# Designing an antibody against an AlpA family phage regulatory protein

The target is an AlpA family phage regulatory protein from Hyphomicrobiales, possibly a single domain of it. AlpA proteins are typically small DNA-binding regulators.

Target sequence: MLPFAPKVRCKLSNKLPETGFVRLKSIIGPTGPIPISKSSWWKGIREGRFPPPQKLGPRTSVWPVESIRDLIEKHTVK

The site combines helical residues (Lys43, Glu47, Glu66, Ser67, Asp70, Leu71, Lys74), Gln54 on a strand, and loop residues Phe21, Gly48, Arg49, Phe50, Pro51, Pro52, Pro53 and Pro64. It therefore offers charged, greasy and proline-rich patches.

The binder is an antibody Fv, a heavy-chain and a light-chain variable domain, which meets its target mainly through loops called CDRs. Residues are numbered sequentially along each chain.

Starting design: VH: QVKLVQSGAEVKKPGASVKVSCKASGYTFTKYYAAWVRQAPGQGLEWIGEIDPEDGKTNYAQKFQGRATMTADTSTSTVYMELSSLRSEDTAVYYCARATLFLGMMDVWGQGTTVTVSS VL: DIQMTQSPSSLSASVGDRVTITCQASQDINYYLNWYQQKPGKAPKLLIYYANNLQSGVPSRFSGSGSGTDYTFTISSLQPEDIATYYCQQSRYSPYTFGGGTKVEIK

In silico complex, binder last:
């Protein structure tokens, strides 16, 4: 959770499932807590700023929910 | 090409300080942490700390708190690590590395700087 | 601080053997686990990050797996150039501690 004076304010992380995995729509805006574009998300993954996905199948990318919470809590979204 | 080039070997007496430099090139300096890791002869890797070059914020392992000082100069893309009150057990190779902001992986390393502390 | 217990401390294997190295963290590190290779006289080199992601340019015989506190590094078919010491590192909570290392030799 970001402090009240941050440049970027994430939506509350308690809207994510407590455990398990989430799909991209649950991570980034407008339906997710991190207000960035899809292209910025994948760029961040390539640059090691965001967690890479796990694959459930050949076209199914998911992320551990705890990693998304950690991202929000560390205030590493720049 | 991304690279980190460190300053040369140092020989110091106990009680002295050493300052090692690490010059970065080939990437946006302020978009990565710079980390410092040391390795005593025949021993494993030991994380010392890191600095965010964008704002100068540092984070040190408790063992080095008060003795290690990291600084960054964005105009020269150079990070520095100073270790004070040197002891013989500080004899080691000191590495700088670029660390990613979230995953913390050290994907590019300097060549290492040998610091020898002897009486 | 998170303690990283790496096993074994050394091993000797033949070319072509499957080699397995383990790391156990003193608390949950949620896939924030990196593996490095260090050859004598050289800086460490990143091989695997975030438990199971292969760094660019690293041969596919190297792999990682695990979750929670228990992580495994595997060389599927050991090659002569794989003689090195291997280190795990957790990167979830500062200080970002390393395991004690595993020295891999060819017998």
């Amino acid at each position: 959770m970001l402090p009240f004076a941050p440049k970027v304010r994430c939506k509350l992380s308690n809207k994510l499932p407590e455990t398990g995995f989430v799909r991209l729509k649950s991570i980034i805006g407008p339906t997710g807590p991190i207000p960035i574009s899809k292209s910025s998300w994948w760029k961040g993954i390539r640059e090691g700023r965001f967690p890479p996905p796990q694959k459930l199948g050949p076209r199914t990318s998911v992320w551990p929910v705890e990693s998304i919470r950690d991202l929000i809590e560390k205030h590493t979204v720049k | 090409q991304v690279k980190l080039v460190q300053s040369g070997a140092e020989v110091k007496k106990p009680g002295a300080s050493v300052k090692v430099s690490c010059k970065a090139s080939g990437y946006t300096f302020t978009k990565y942490y710079a980390a410092w890791v040391r390795q005593a002869p025949g021993q494993g890797l030991e994380w010392i700390g890191e600095i965010d070059p964008e704002d100068g914020k540092t984070n040190y392992a408790q063992k080095f708190q008060g003795r290690a000082t990291m600084t960054a100069d964005t105009s020269t893309s150079t990070v520095y690590m100073e270790l004070s009150s040197l002891r013989s057990e500080d004899t080691a190779v000191y590495y700088c590395a670029r660390a990613t902001l979230f995953l913390g992986m050290m994907d590019v390393w300097g060549q290492g700087t040998t610091v020898t502390v002897s009486s | 601080d998170i303690q990283m217990t790496q096993s074994p401390s050394s091993l000797s294997a033949s070319v072509g053997d499957r080699v397995t190295i383990t790391c156990q963290a003193s608390q949950d590190i949620n896939y924030y686990l990196n593996w490095y290779q260090q050859k004598p006289g050289k800086a460490p080199k990143l091989l695997i990050y975030y438990a199971n992601n292969l760094q660019s340019g690293v041969p596919s015989r190297f792999s990682g797996s695990g979750s929670g506190t228990d992580y495994t590094f595997t060389i599927s078919s050991l090659q002569p150039e794989d003689i090195a010491t291997y280190y795990c590192q957790q990167s979830r909570y500062s200080p970002y501690t390393f395991g004690g290392g595993t020295k891999v030799e060819i017998k």

Structures and binding outcomes alike are computed from modelled complexes, not measured. The starting design has no dependable modelled pose, so its contacts cannot be read. It is the first "best design so far".

## 1. Light-chain p.Tyr50Gln

Problem: Tyr50 sits in CDR-L2. Can a flexible polar side chain replace its aromatic ring?

Solution: Predicted affinity falls, and the starting design stays the best so far. Neither version has a dependable pose, so contacts cannot explain the result. Loss of the ring is a possible reason.

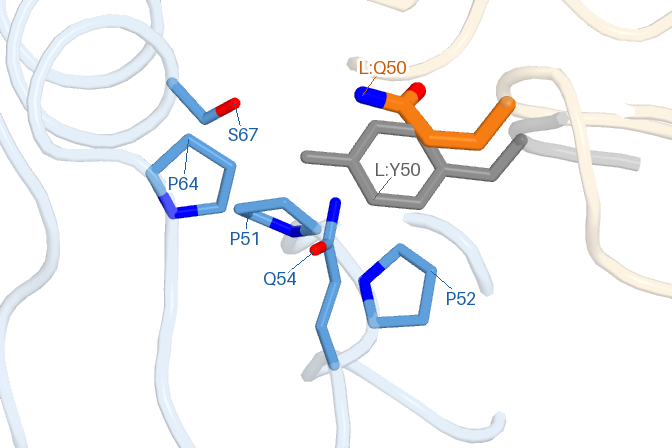
Close-up of light-chain p.Tyr50Gln, with the old side chain gray, the new one orange and target residues, including Pro51, Pro52 and Ser67, blue. Dashes in these pictures mark polar contacts in a single prediction; the text goes by what most predictions agree on, which may be fewer bonds.

## 2. Heavy-chain p.Leu101Phe

Problem: Leu101 lies in CDR-H3. Does a larger, aromatic side chain help here?

Solution: Predicted affinity is essentially unchanged, and the best design so far is kept. Phe101 is modelled against the target's Lys78, but there is no reliable earlier contact for comparison. Perhaps one greasy side chain simply serves as well as another.

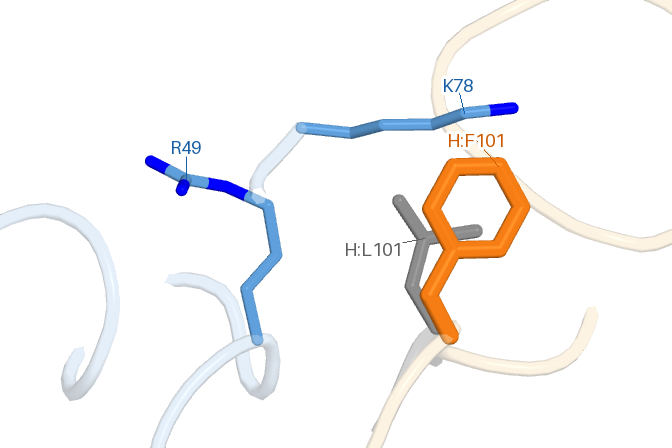
Close-up of heavy-chain p.Leu101Phe with target residues Arg49 and Lys78.

## 3. Heavy-chain p.Glu54Met/p.Phe102Trp

Problem: This candidate swaps an acidic CDR-H2 residue for a greasy one and enlarges an aromatic in CDR-H3. Is the combination an improvement?

Solution: It is not; predicted affinity drops, and the starting design remains the reference. No dependable pose exists before or after. Lost charge or added bulk could each contribute, and the pair cannot separate them.

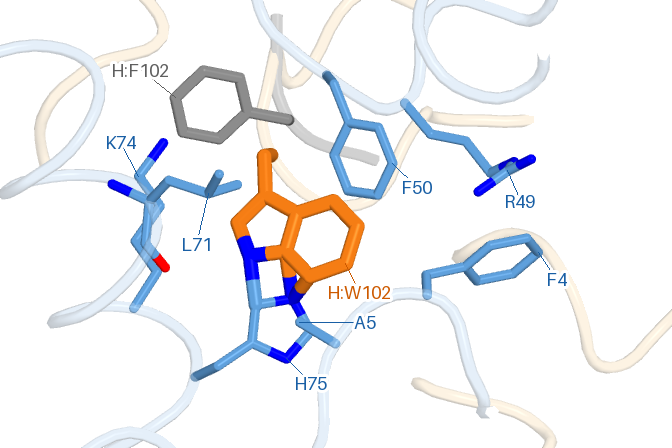
Close-up of heavy-chain p.Phe102Trp with target residues including Arg49, Phe50, Leu71 and Lys74.

## 4. Heavy-chain p.Phe102Ile / light-chain p.Tyr31Asn

Problem: Both substitutions remove an aromatic ring, one from CDR-H3 and one from CDR-L1. Can the binder do without them?

Solution: Predicted affinity falls, so the best design so far stands. The contacts remain unreadable in both versions. Losing two rings may matter, though the share of each is unknown.

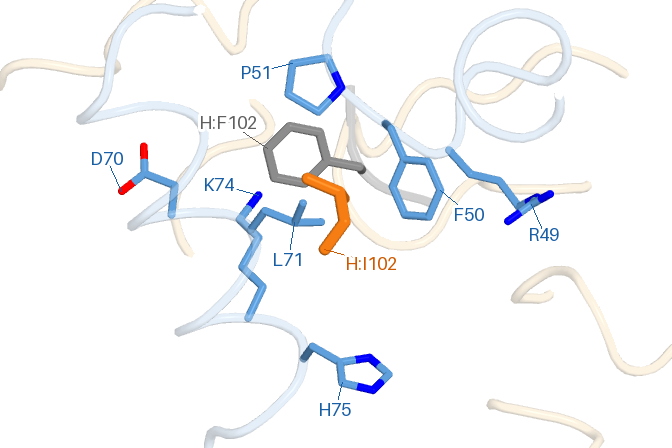
Close-up of heavy-chain p.Phe102Ile with target residues including Arg49, Phe50, Pro51 and Leu71.

## 5. Light-chain p.Tyr32Thr/p.Tyr50Asp

Problem: Tyr32 in CDR-L1 becomes small and polar, while Tyr50 in CDR-L2 becomes acidic. Do smaller side chains suit this surface?

Solution: The candidate loses predicted affinity and is not carried forward. Without a trustworthy pose on either side, the contacts give no explanation. Again two aromatic rings vanish together, which is a plausible but unproven cause.

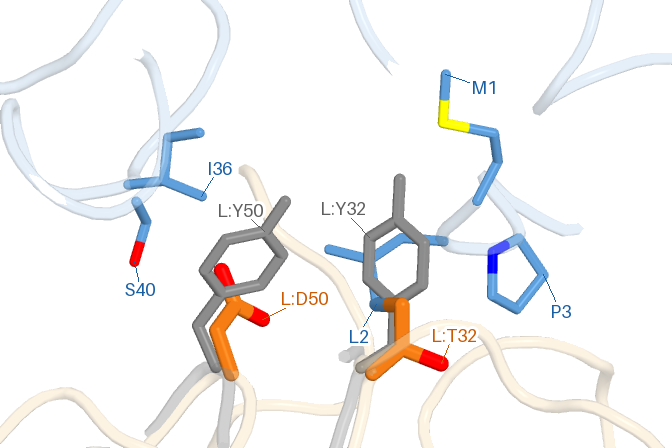
Close-up of light-chain p.Tyr32Thr/p.Tyr50Asp, the old binder laid onto the new pose, with target residues including Met1, Leu2 and Pro3.

## 6. Light-chain p.Tyr50Asp/p.Ser91His

Problem: The acidic residue at 50 now comes with a larger, ring-bearing histidine at 91 in CDR-L3. Does this pairing work?

Solution: Predicted affinity falls here too, leaving the best design so far in place. Neither position has a reliable contact to compare. Aspartate's lack of a ring may contribute, but the effect of His91 is not isolated.

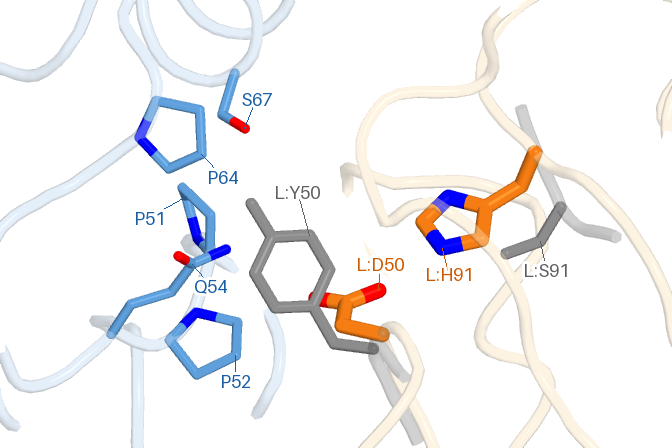
Close-up of light-chain p.Tyr50Asp/p.Ser91His with target residues including Pro51, Pro52 and Ser67.

## 7. Light-chain p.Asn30Lys

Problem: Asn30 is a small polar residue in CDR-L1. Would a longer, positively charged side chain do better?

Solution: The prediction is a fall in affinity, and the starting design is retained. The target has acidic residues that could attract lysine, yet no dependable pose shows where Lys30 goes. The extra length may fit poorly, but the cause stays open.

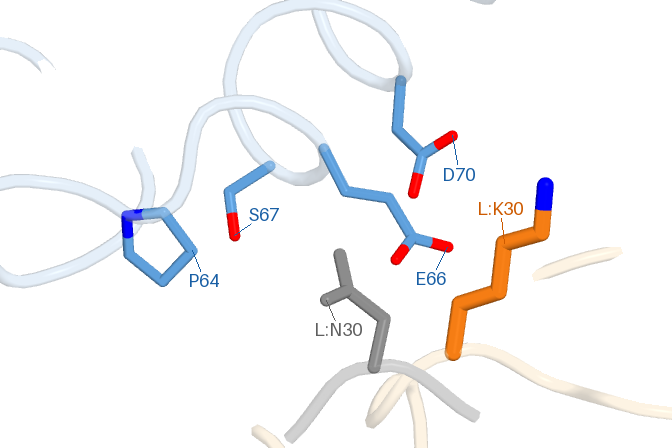
Close-up of light-chain p.Asn30Lys with target residues Pro64, Glu66, Ser67 and Asp70.

## 8. Heavy-chain p.Leu103Met / light-chain p.Tyr32Gly

Problem: Leu103 in CDR-H3 becomes a more flexible greasy residue, and Tyr32 in CDR-L1 loses its side chain entirely. Is that tolerated?

Solution: Predicted affinity declines, and the best design so far does not change. The poses are too uncertain to compare contacts. Stripping away a whole side chain may hurt, but Met103 could also be responsible.

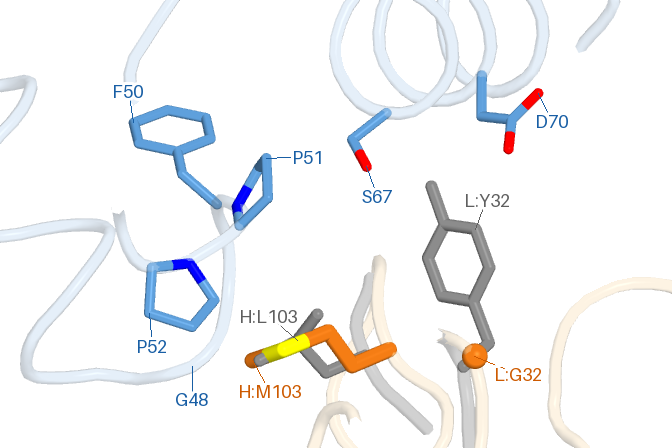
Close-up of heavy-chain p.Leu103Met and light-chain p.Tyr32Gly with target residues including Gly48, Pro52 and Asp70.

## 9. Heavy-chain p.Lys57Glu/p.Leu103Phe

Problem: One substitution reverses a charge in CDR-H2; the other puts an aromatic ring at 103 in CDR-H3. What do they do together?

Solution: They lower predicted affinity, so the starting design is still the one to beat. No readable contacts exist on either side. The reversed charge and the bulkier ring are both possible reasons.

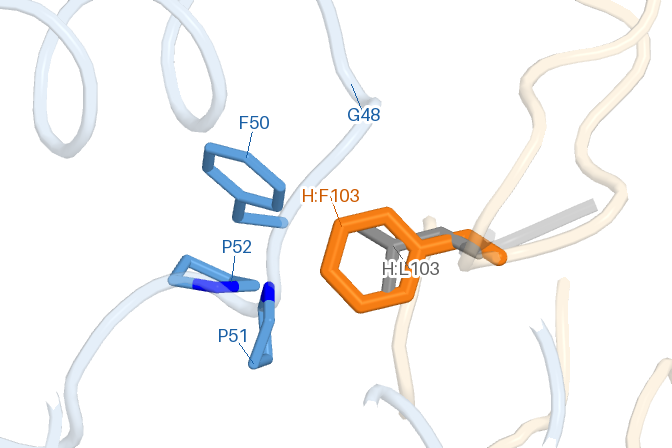
Close-up of heavy-chain p.Leu103Phe with target residues Gly48, Phe50, Pro51 and Pro52.

## 10. Heavy-chain p.Leu103Val / light-chain p.Asn52Leu

Problem: Position 103 receives a smaller greasy side chain, while polar Asn52 in CDR-L2 becomes greasy. Does this redistribution help?

Solution: Predicted affinity rises, and this candidate becomes the best design so far. Val103 only grazes Gly48 and Pro52, whereas Leu52 rests against Gln54. A compact residue at 103 and a greasy one at 52 may both suit the site, but neither is tested alone.

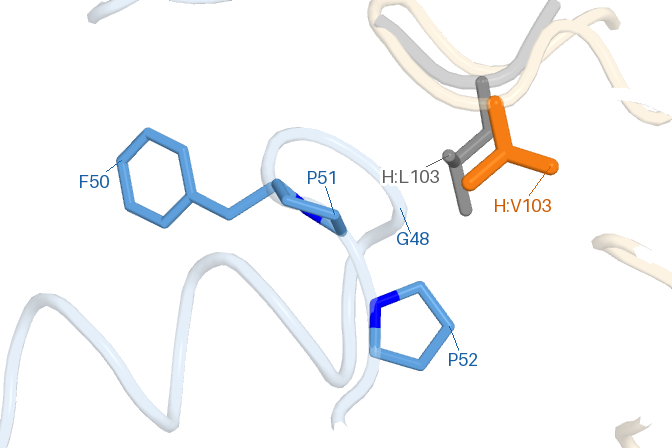
Close-up of heavy-chain p.Leu103Val with target residues Gly48, Phe50, Pro51 and Pro52.

## 11. Heavy-chain p.Phe102Tyr

Problem: Tyrosine keeps the ring at CDR-H3 position 102 but adds a hydroxyl. Is that small polar addition acceptable?

Solution: Predicted affinity falls sharply, and the best design so far holds. Phe102 shares a backbone-to-backbone hydrogen bond with Gly48 and nestles among Arg49, Phe50, Pro51, Ser67, Asp70 and Leu71. Tyr102 has no dependable pose. The added polar group probably suits this largely buried setting poorly.

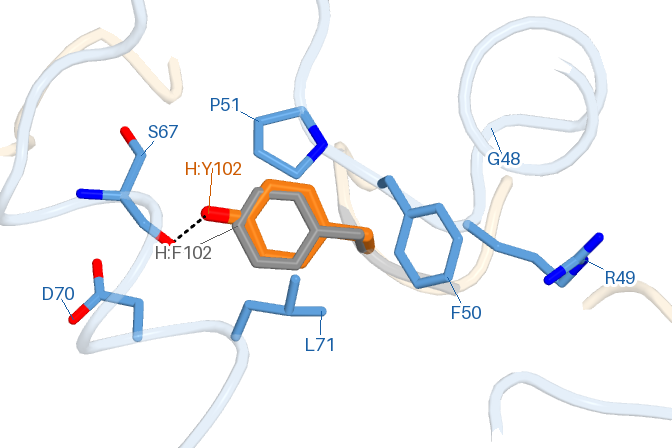
Close-up of heavy-chain p.Phe102Tyr with target residues including Gly48, Phe50, Pro51 and Leu71.

## 12. Light-chain p.Tyr31Asn

Problem: Tyr31 in CDR-L1 becomes asparagine, this time alone. How much does the ring matter?

Solution: A large drop in predicted affinity follows, and the substitution is set aside. Tyr31 lies against Gln54 and Pro64, while Asn31 yields no reliable pose. Asparagine is smaller and has no ring to cover that proline, a likely reason for the loss.

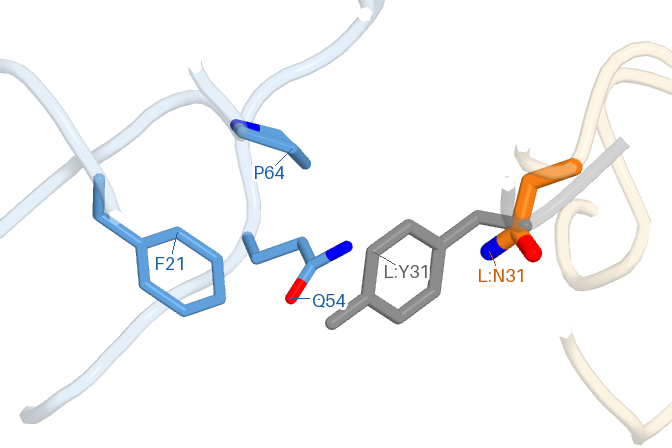
Close-up of light-chain p.Tyr31Asn with target residues Phe21, Gln54 and Pro64.

## 13. Heavy-chain p.Leu101Tyr/p.Phe102Leu

Problem: These neighbours in CDR-H3 effectively trade character, aromatic for aliphatic. Does the order matter?

Solution: Predicted affinity falls steeply, so the best design so far is unchanged. Leu101 makes only light contact with Gly48 and Arg49, while Phe102 has the broad contacts described above. Neither replacement has a dependable pose. Losing the ring at 102 may weigh heavily, but the pair does not prove it.

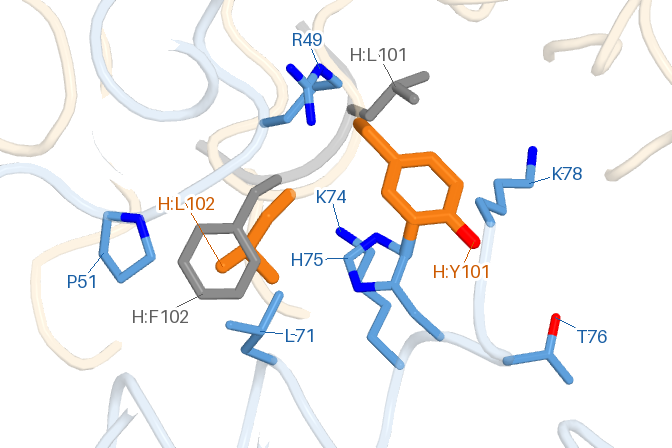
Close-up of heavy-chain p.Leu101Tyr/p.Phe102Leu with target residues including Arg49, Pro51, Leu71 and Lys74.

## 14. Heavy-chain p.Met105Gln

Problem: Met105 is in CDR-H3 but has no steady contact with the target. Can a polar replacement there change anything?

Solution: Predicted affinity rises greatly, making this the new best design so far. Gln105 does not touch the target steadily either. Elsewhere, heavy-chain Leu101 gains a backbone-to-backbone hydrogen bond with Gly48 and light-chain Tyr31 reaches Phe21, while heavy-chain Asp52 loses a salt bridge with Lys78 and light-chain Asn53 leaves Pro52. The effect may be indirect; these contacts do not fully explain its size.

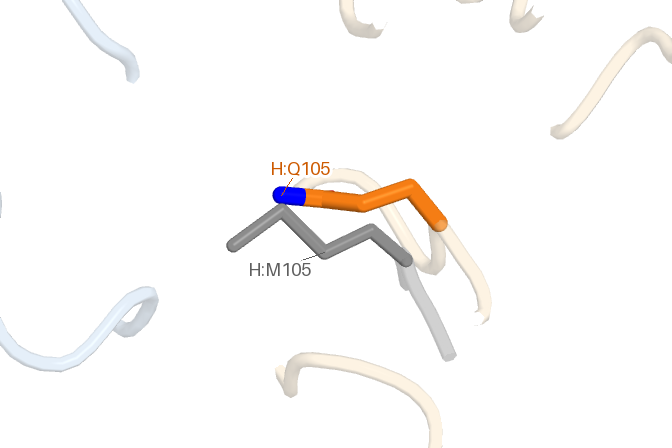
Close-up of heavy-chain p.Met105Gln, with no target residue close enough to be drawn.

## 15. Heavy-chain p.Phe102Pro / light-chain p.Tyr32Phe

Problem: Proline replaces the aromatic at heavy-chain 102, and light-chain Tyr32 loses its hydroxyl. Can the interface absorb both?

Solution: The candidate suffers a large fall in predicted affinity, and the Gln105 design stays in front. Before the change, Phe102 fills its pocket and Tyr32 hydrogen-bonds to Asp70; afterwards neither position has a dependable pose. Loss of the ring at 102 and of the hydroxyl at 32 are both plausible causes.

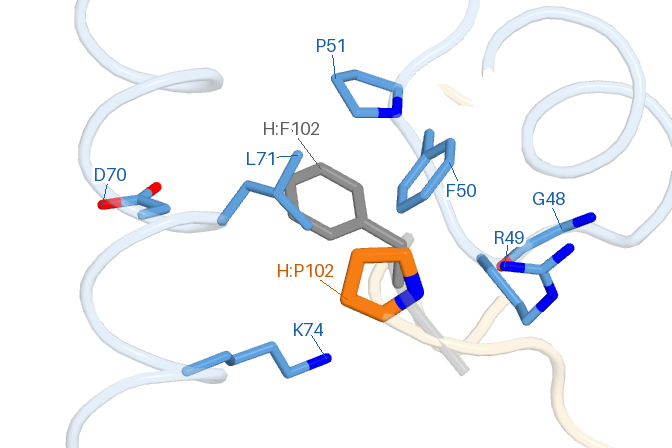
Close-up of heavy-chain p.Phe102Pro, the variant laid onto the earlier design's pose, with target residues including Gly48, Phe50, Pro51 and Leu71.

## 16. Light-chain p.Tyr32Asn/p.Tyr96His

Problem: Tyr32 in CDR-L1 becomes a smaller polar residue, and Tyr96 in CDR-L3 becomes histidine. What happens around Asp70?

Solution: Predicted affinity rises, and this candidate takes over as the best design so far. Tyr32's hydrogen bond to Asp70 shrinks to a slight touch by Asn32, and residue 96 has no steady contact in either version. Light-chain Arg92 gains a salt bridge with Glu66, and Asn53 returns to Pro52. Against that, the Leu101 bond to Gly48 and Tyr31's contact with Phe21 disappear, and heavy-chain Lys31 comes near like-charged Lys43. The new charge pairing may outweigh these losses, but neither substitution is isolated.

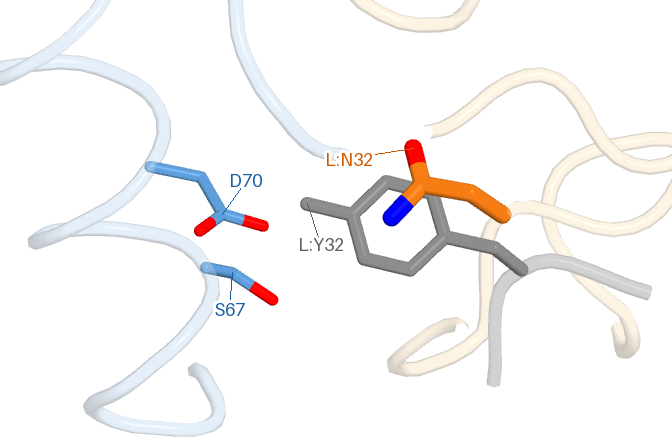
Close-up of light-chain p.Tyr32Asn with target residues Ser67 and Asp70.

## 17. Heavy-chain p.Asp52Phe

Problem: Asp52 in CDR-H2 has no steady target contact in the current best. Does a large aromatic find one?

Solution: Predicted affinity barely moves, and the best design so far is retained. Phe52 makes no steady contact either, which fits the flat result. The Leu101 backbone bond with Gly48 reappears, without a clear predicted benefit.

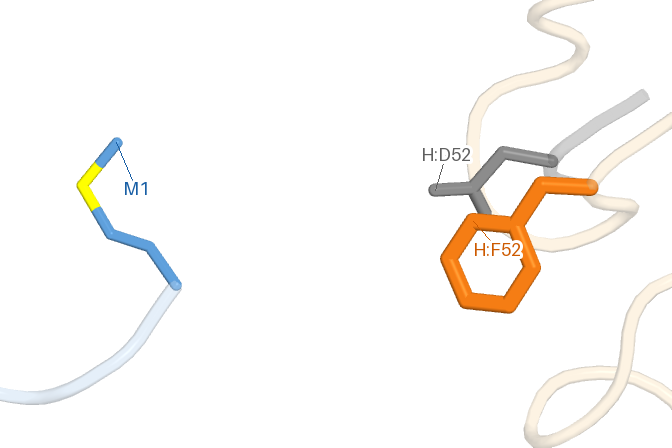
Close-up of heavy-chain p.Asp52Phe with target residue Met1.

The overall best is therefore the candidate carrying light-chain p.Tyr32Asn/p.Tyr96His on top of the earlier gains. Its predicted affinity is far above that of the starting design, and its modelled interface is confident.

Final design: VH: QVKLVQSGAEVKKPGASVKVSCKASGYTFTKYYAAWVRQAPGQGLEWIGEIDPEDGKTNYAQKFQGRATMTADTSTSTVYMELSSLRSEDTAVYYCARATLFVGQMDVWGQGTTVTVSS VL: DIQMTQSPSSLSASVGDRVTITCQASQDINYNLNWYQQKPGKAPKLLIYYALNLQSGVPSRFSGSGSGTDYTFTISSLQPEDIATYYCQQSRYSPHTFGGGTKVEIK

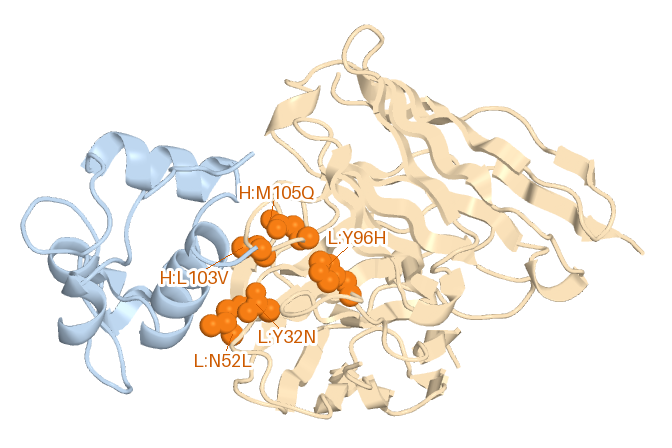
The whole final complex, target pale blue and binder pale orange, with side chains that differ from the start as orange spheres.

## What this target wants from a binder

The predictions favor phenylalanine at heavy-chain 102. It meets Arg49, Phe50, Pro51, Asp70, Leu71 and Lys74, and its backbone bonds to Gly48 and Lys74. Tyrosine alone is predicted to be much worse; Trp, Ile, Leu and Pro also fall, though always alongside another substitution.

On the light chain, keep aromatic residues at 31, facing Gln54 and Pro64, and at 50, facing Pro51, Pro52 and Ser67. Asn31 and Gln50 each lose predicted affinity alone. Asn30, which meets Glu66 and Ser67, is preferred over lysine.

Charge should complement the target: light-chain Arg92 pairs with Glu66 and Asp70, and heavy-chain Lys31 pairs with Glu47 despite nearby Lys43. These two were never varied, so their importance is inferred from the model.

Other lessons are softer. Val103 on the heavy chain and Leu52 on the light chain arrive together, as do light-chain Asn32 and His96, so credit is shared. Heavy-chain Gln105 is strongly favored over Met without touching the target, while heavy-chain 101 tolerates phenylalanine and 52 accepts either residue tried. Above all, avoid disturbing Phe102 or stripping the light-chain aromatics at 31 and 50.